A methionine on one helix of the target, a periplasmic heavy metal sensor from Bacteroidota, is approached by both helices of the starting minibinder. Around it lie other nonpolar side chains, bordered by lysines and arginines.

Target sequence: MKYLFIALIAVSSLTSVGQKHDKHDGKHTSEMHERLQTAHVGFITNELSLTEAEAQAFWPVYNAHKADKKALMGTHDMKSMHKNQQSMDKLSEKEALVLLEKMTAHRSAVTSLEQSYQSKYLAVLPANKVLMLHHAEMQFKQRVMERFKRGHEARTKKANHGKRSKDSRHPGMAREQ

Starting binder: MTKLEELKARKEKLIEELEDFLEAAEAVIDGDAPPPSGNSDFSMYETEIKFDLLTEIMEELEKL

Structure prediction before any mutation:
Amino acid sequence: MKYLFIALIAVSSLTSVGQKHDKHDGKHTSEMHERLQTAHVGFITNELSLTEAEAQAFWPVYNAHKADKKALMGTHDMKSMHKNQQSMDKLSEKEALVLLEKMTAHRSAVTSLEQSYQSKYLAVLPANKVLMLHHAEMQFKQRVMERFKRGHEARTKKANHGKRSKDSRHPGMAREQ
Amino acid sequence: MTKLEELKARKEKLIEELEDFLEAAEAVIDGDAPPPSGNSDFSMYETEIKFDLLTEIMEELEKL
Repeated sequence: MKYLFIALIAVSSLTSVGQKHDKHDGKHTSEMHERLQTAHVGFITNELSLTEAEAQAFWPVYNAHKADKKALMGTHDMKSMHKNQQSMDKLSEKEALVLLEKMTAHRSAVTSLEQSYQSKYLAVLPANKVLMLHHAEMQFKQRVMERFKRGHEARTKKANHGKRSKDSRHPGMAREQ
Repeated sequence: MTKLEELKARKEKLIEELEDFLEAAEAVIDGDAPPPSGNSDFSMYETEIKFDLLTEIMEELEKL
């Protein structure tokens, strides 16, 4: 219940995006994005102990931050640097210097963006919760990937049926093959 | 096998992987979250890259 209300606040902050729907039969994939967003919003809200007032002010800032970060990472300059990686040993000195300058400029732009949003977060949250936000972001990704890896390993073991362990003397840390 | 059949099989497998990823994300929020294990092989750098890649793949599939 509490997370549903806060999730609606987070989603409504995205309503400034105009309508644009590429028609497809991928309705299932649309639901996938909403599921991830709901889990992410719930995790951050819980870890930061956001009140309703804090959440109402925070999520618009967070969503704007993610949008600006995505736009910065997807610039033509970033994609151009990625493409040239396979030919580095063939770059002229001048071409290599241009790419080095672009890499430095991009890194500087990323730092400036993060500094700007830190100020915006501090306008709506106490500083301890802004610190907790950075920790919670890493924790969410780490916990999700750990579960995902264990789920994948469980499927791999299941597919390898047909081998029964002969040496299950101790249920516990020792595992059969 | 045709190229089209091969691409459809790849898409279906990818959707299965994404479903597992989403189930893992939902399990974290449901309070069934063990602490990060010292037995995890993932570095924080690798973990972030893989998470972001799965998210980007999911977003690109939405556009199809």

Every structure here is computed, and every change in binding is a prediction rather than a measurement. Each trial makes replacements in the baseline, the best binder so far.

## Trial 1: Positions 29, 36 and 64

What does I29A+P36A+L64Q do to the starting binder?

Prediction: It scores above the start and becomes the baseline. In the binder's first helix, I29 lies against target A39 and G42, while the shorter A29 keeps only A39. Loop residue 36 trades a steady contact with target Q142 for glancing ones, and position 64 has no lasting partner either way. Binder T47 gains target K141, but the contacts do not clearly explain the improvement.

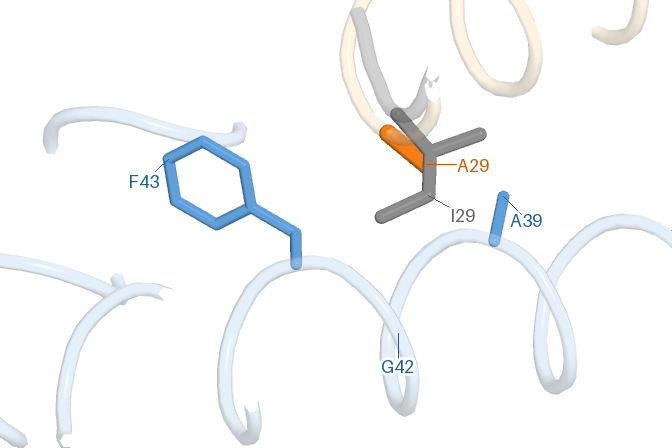
I29A beside target A39, G42 and F43, with the old side chain gray, the new one orange and target residues blue. Only one of the repeated predictions is pictured each time, with dashes for its possible hydrogen bonds; the text counts only contacts that most of the models share.

## Trial 2: Positions 22 and 59

How does L22S+E59M compare?

Prediction: It scores level with the baseline, which stays. Binder L22 rests against target M32, R35 and L36; serine keeps only M32, adding a hydrogen bond to its backbone. In the second helix, M59 gives up a salt bridge to target K70 and leans on H33. Binder E62 gains a hydrogen bond to target S30, so gains may offset losses.

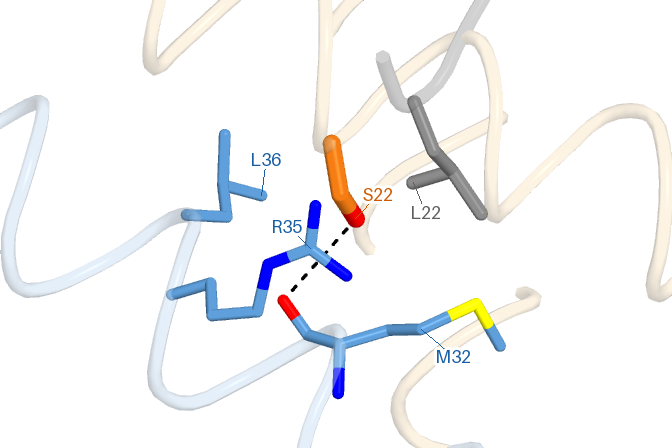
L22S with target M32, R35 and L36.

## Trial 3: Positions 25, 26 and 42

What follows from A25G+E26R+F42I?

Prediction: The score is about the same, and the baseline is retained. The binder, however, sits in a different pose. A25 leaves target V144, and the charge reversal at 26 removes a salt bridge to target R35. Loop residue 42 moves from target M145 and K149 to R107 and V110. A similar score elsewhere on the target says little about the original contacts.

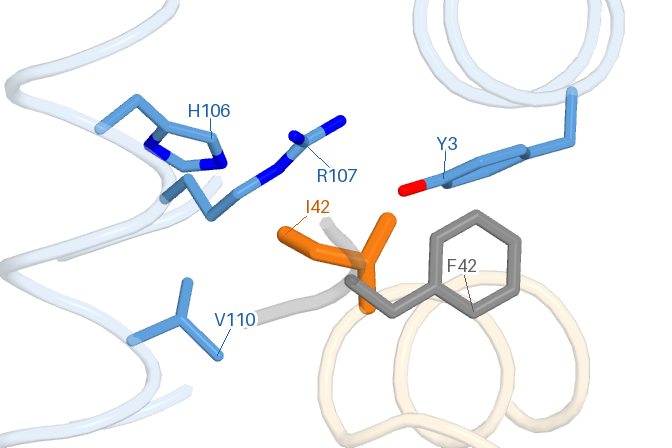
F42I near target Y3, H106, R107 and V110, with the old binder laid onto the new pose.

## Trial 4: Positions 51 and 62

Does F51M+E62S change the predicted binding?

Prediction: The variant is predicted to bind more weakly and is set aside. The ring of binder F51 meets target F140, K141, V144 and M145; methionine misses F140. S62 only grazes the target, where E62 lay against S30 and H33. The salt bridge from binder D52 to target K141 also goes. A flexible chain may fill this patch less well than a ring, though either replacement could be responsible.

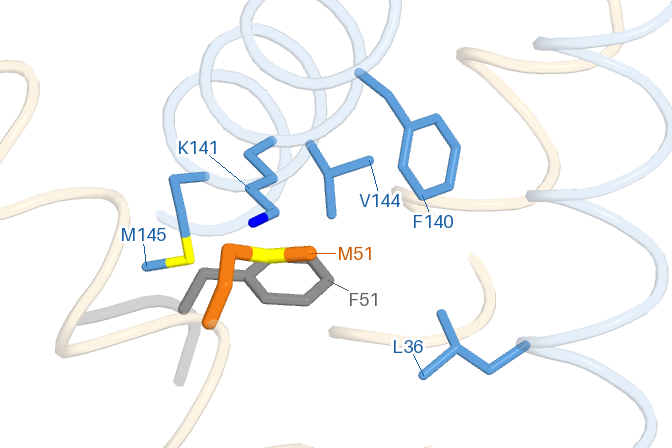
F51M among target L36, F140, K141, V144 and M145.

## Trial 5: Positions 28 and 52

Where does V28A+D52E stand?

Prediction: It underperforms in silico, so the baseline holds. Binder V28 reaches target F43, F140, R143 and V144, and alanine falls short of F43. E52 preserves the salt bridge to target K141, while binder T55 loses target L36. Reduced nonpolar contact is the likelier cost.

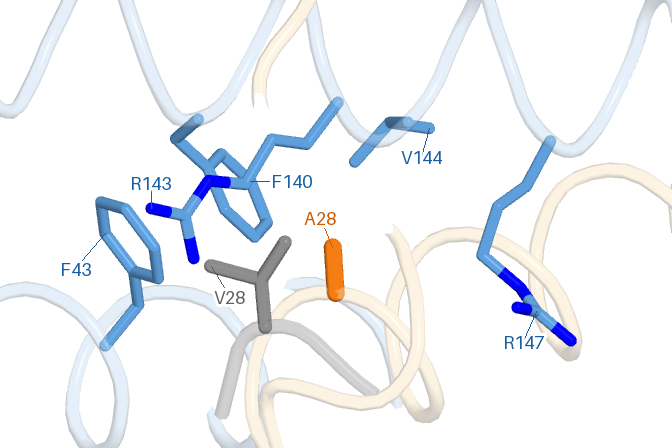
V28A with target F43, F140, R143, V144 and R147.

## Trial 6: Positions 47, 48 and 51

What happens with T47E+E48Q+F51D?

Prediction: It scores far below the baseline and is dropped. No reliable placement emerges, so only the old contacts can guide us. Binder T47 and F51 both cover target M145, and E48 pairs with target K141. Putting acids against a largely nonpolar patch while neutralizing that pairing plausibly disrupts the interface.

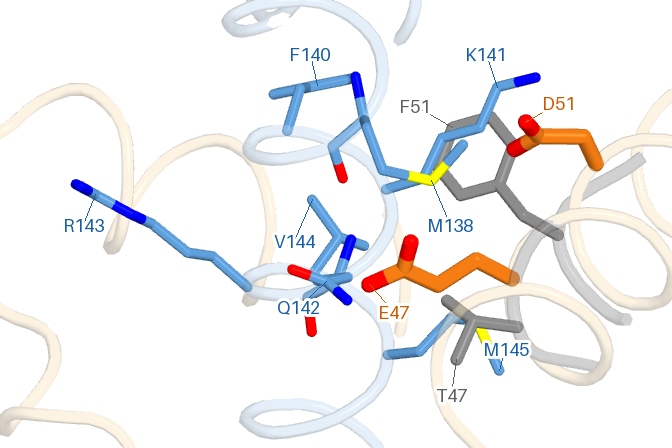
F51D and T47E near target M138 and F140 through M145, with the variant laid onto the earlier pose.

## Trial 7: Positions 21, 50 and 59

How does F21N+K50E+E59Q fare?

Prediction: It is far inferior by the score and is not kept. Its position on the target is uncertain. In the baseline, F21 spans target L36, V144, M145 and F148, K50 brushes M145, and E59 pairs with K70. That salt bridge vanished in trial 2 with no net penalty, so suspicion falls mainly on exchanging the large ring for a small polar amide.

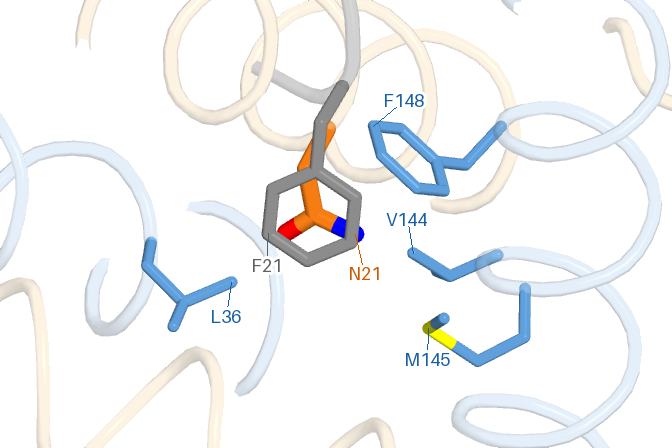
F21N with target L36, V144, M145 and F148.

## Trial 8: Positions 19, 26 and 64

What is the effect of E19I+E26D+Q64I?

Prediction: Much weaker binding is predicted, and the baseline stands. The variant has no trustworthy pose. Binder E19 and E26 both form salt bridges to target R35, whereas Q64 has no regular partner. Isoleucine removes one charge and aspartate shortens the other's reach, but the cause cannot be assigned.

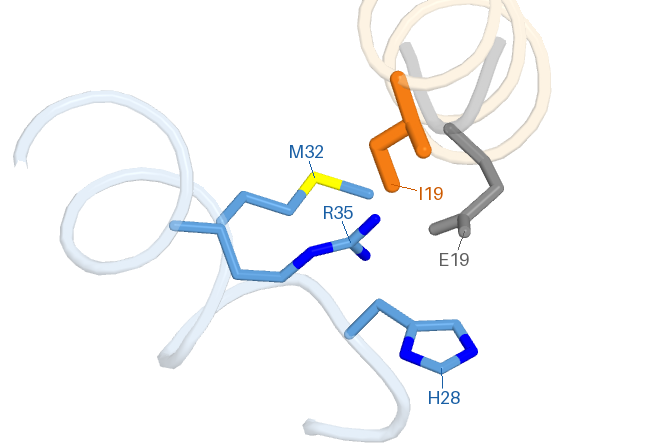
E19I near target H28, M32 and R35, with the variant laid onto the earlier pose.

## Trial 9: Positions 9, 47 and 51

What comes of A9K+T47A+F51Y?

Prediction: It outperforms the baseline in silico and takes its place. Y51 keeps the phenylalanine's partners and also reaches target L36. A47 lets go of target K141 but stays against Q142 and M145, and position 9 remains out of contact. In the binder's loop, S40 gains a hydrogen bond to target E146, and the backbone of F42 gains one to Q142. A longer aromatic beside a smaller neighbor may seat the helix better, though no replacement is tested alone.

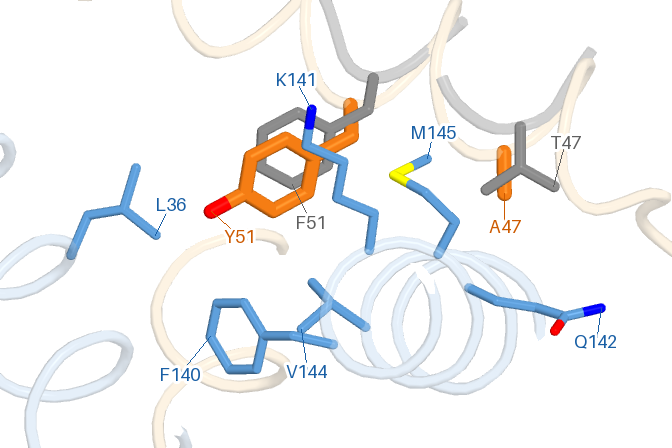
F51Y and T47A with target L36, F140, K141, Q142, V144 and M145.

## Trial 10: Positions 51 and 56

How does the binder respond to Y51N+E56G?

Prediction: It scores far below the baseline and is discarded. N51 hydrogen-bonds to the backbone of target K141 and still meets M145, but loses L36, F140 and V144 as the pose shifts. The new bond apparently cannot replace the ring's coverage. Position 56 has no steady target contact, although glycine there could loosen the helix.

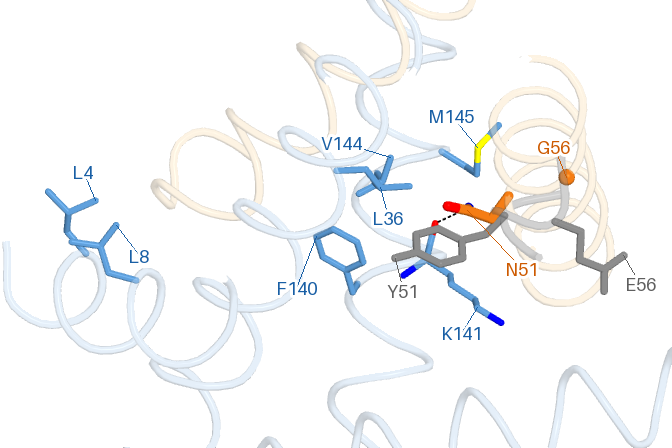
Y51N and E56G with target L4, L8, L36, F140, K141, V144 and M145.

## Trial 11: Positions 19, 47 and 51

Where does E19N+A47Y+Y51M land?

Prediction: It underperforms by a wide margin in silico, leaving the baseline in place. N19 holds target R35 by a hydrogen bond instead of a salt bridge. The binder shifts: position 47 moves from target Q142 and M145 to H33 and L36, and position 51 slides to T29, M32 and H33. A ring at 47 seems no substitute for one at 51, and may crowd its original site.

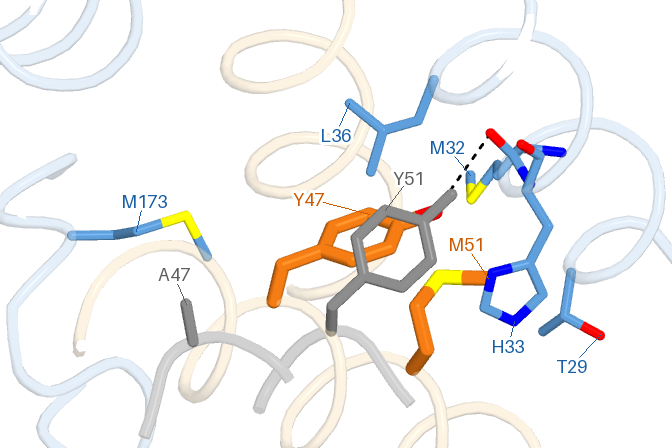
Y51M and A47Y near target T29, M32, H33, L36 and M173, with the old binder laid onto the new pose.

## Trial 12: Positions 19, 48 and 64

What does E19Q+E48F+Q64G bring?

Prediction: It is predicted to bind much more weakly and is not adopted. No dependable pose is found. The replacements remove the acids that pair binder E19 with target R35 and binder E48 with target K141, plus the side chain of Q64, which in this baseline touches target T15. Lost charge pairing is a plausible cause, as is the bulk of F48.

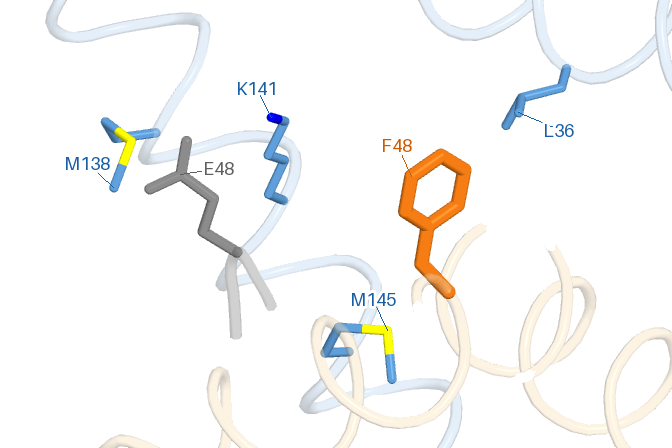
E48F near target L36, M138, K141 and M145, with the variant laid onto the earlier pose.

## Trial 13: Positions 4, 52 and 54

Does L4F+D52E+L54K shift the score?

Prediction: It roughly ties with the baseline, which remains. Binder position 4 stays clear of the target, and E52 again keeps the salt bridge to target K141. K54 loses leucine's contact with target M145 but retains F148, perhaps through its hydrocarbon stem. The tolerance of D52E here points toward V28A as the cost in trial 5.

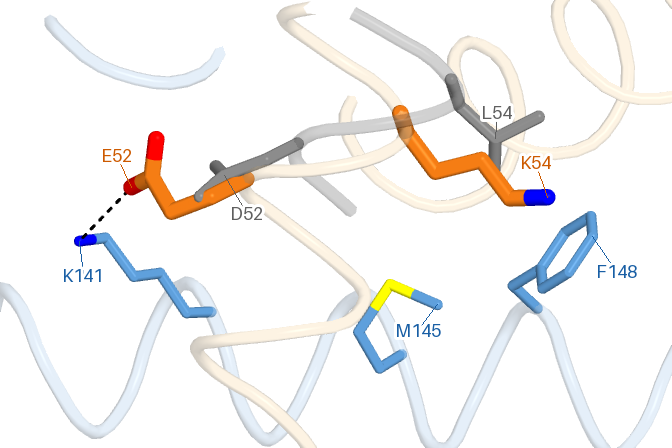
L54K and D52E with target K141, M145 and F148.

## Trial 14: Positions 26 and 44

How does E26L+M44P turn out?

Prediction: It is superior by the score and becomes the baseline. L26 only skims target R35 and A39, and both binder salt bridges to R35, from E26 and E19, disappear. P44 keeps methionine's contacts with target M138 and Q142, and proline may steady the start of the second helix. Farther along, binder E59 and E62 gain hydrogen bonds to target H33 and S30, respectively. The R35 salt bridges thus look dispensable, and their loss alone is unlikely to explain trials 8, 11 and 12.

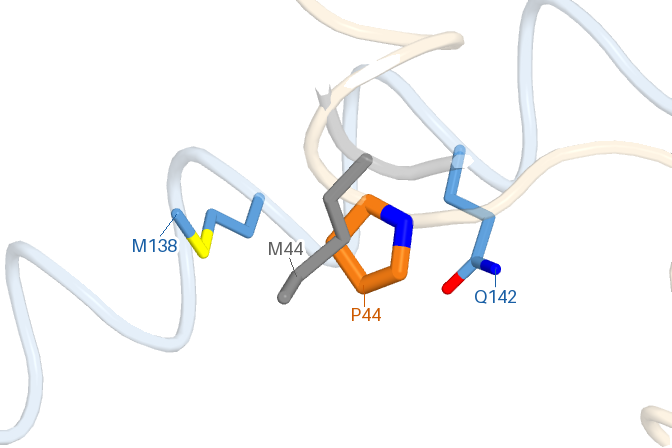
M44P beside target M138 and Q142.

## Trial 15: Positions 17, 39 and 53

What changes with E17I+N39Y+L53E?

Prediction: The score hardly moves, so the baseline is kept. I17 settles against target F148, which glutamate only brushed. Loop position 39 loses a faint contact with target E146, and 53 has no steady partner before or after. The added nonpolar contact brings no evident net benefit.

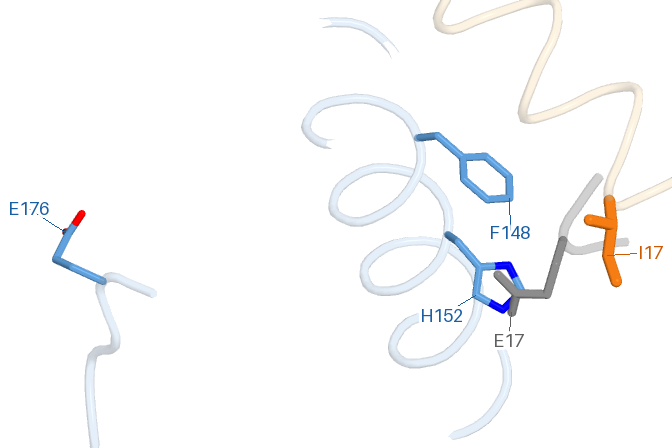
E17I with target F148, H152 and E176.

## What the predictions favor

The best design comes from trial 14 and carries A9K+E26L+I29A+P36A+M44P+T47A+F51Y+L64Q. It scores far above the start, with a confidently modelled interface.

Final binder: MTKLEELKKRKEKLIEELEDFLEAALAVADGDAPPASGNSDFSPYEAEIKYDLLTEIMEELEKQ

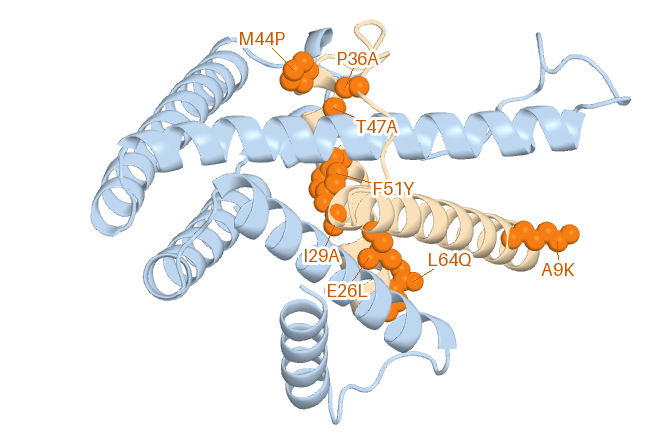
The final complex, with the target pale blue, the binder pale orange and side chains that differ from the start as orange spheres.

Replacements always came in groups, so preferences at single positions are inferences. The predictions favor aromatic rings at binder positions 21 and 51, covering the target's nonpolar surface of L36, F140, V144, M145 and F148. They also favor valine over alanine at 28, where it reaches target F43. A small residue suits 47, proline fits at 44, and 22 and 54 appear more tolerant.

Around this core, the favored design pairs binder E48 and D52 with target K141, D20 with R155, and D41 with K149; glutamate also serves at 52. Binder E19 is worth keeping, since every variant replacing it scores far lower, although it ends up hydrogen-bonded to target H28 rather than paired with R35. Position 26 needs no acid.

The changes to avoid, by these predictions, are small polar or charged residues in place of either ring, methionine at 51, a bulky or acidic residue at 47, and loss of the acid at 48.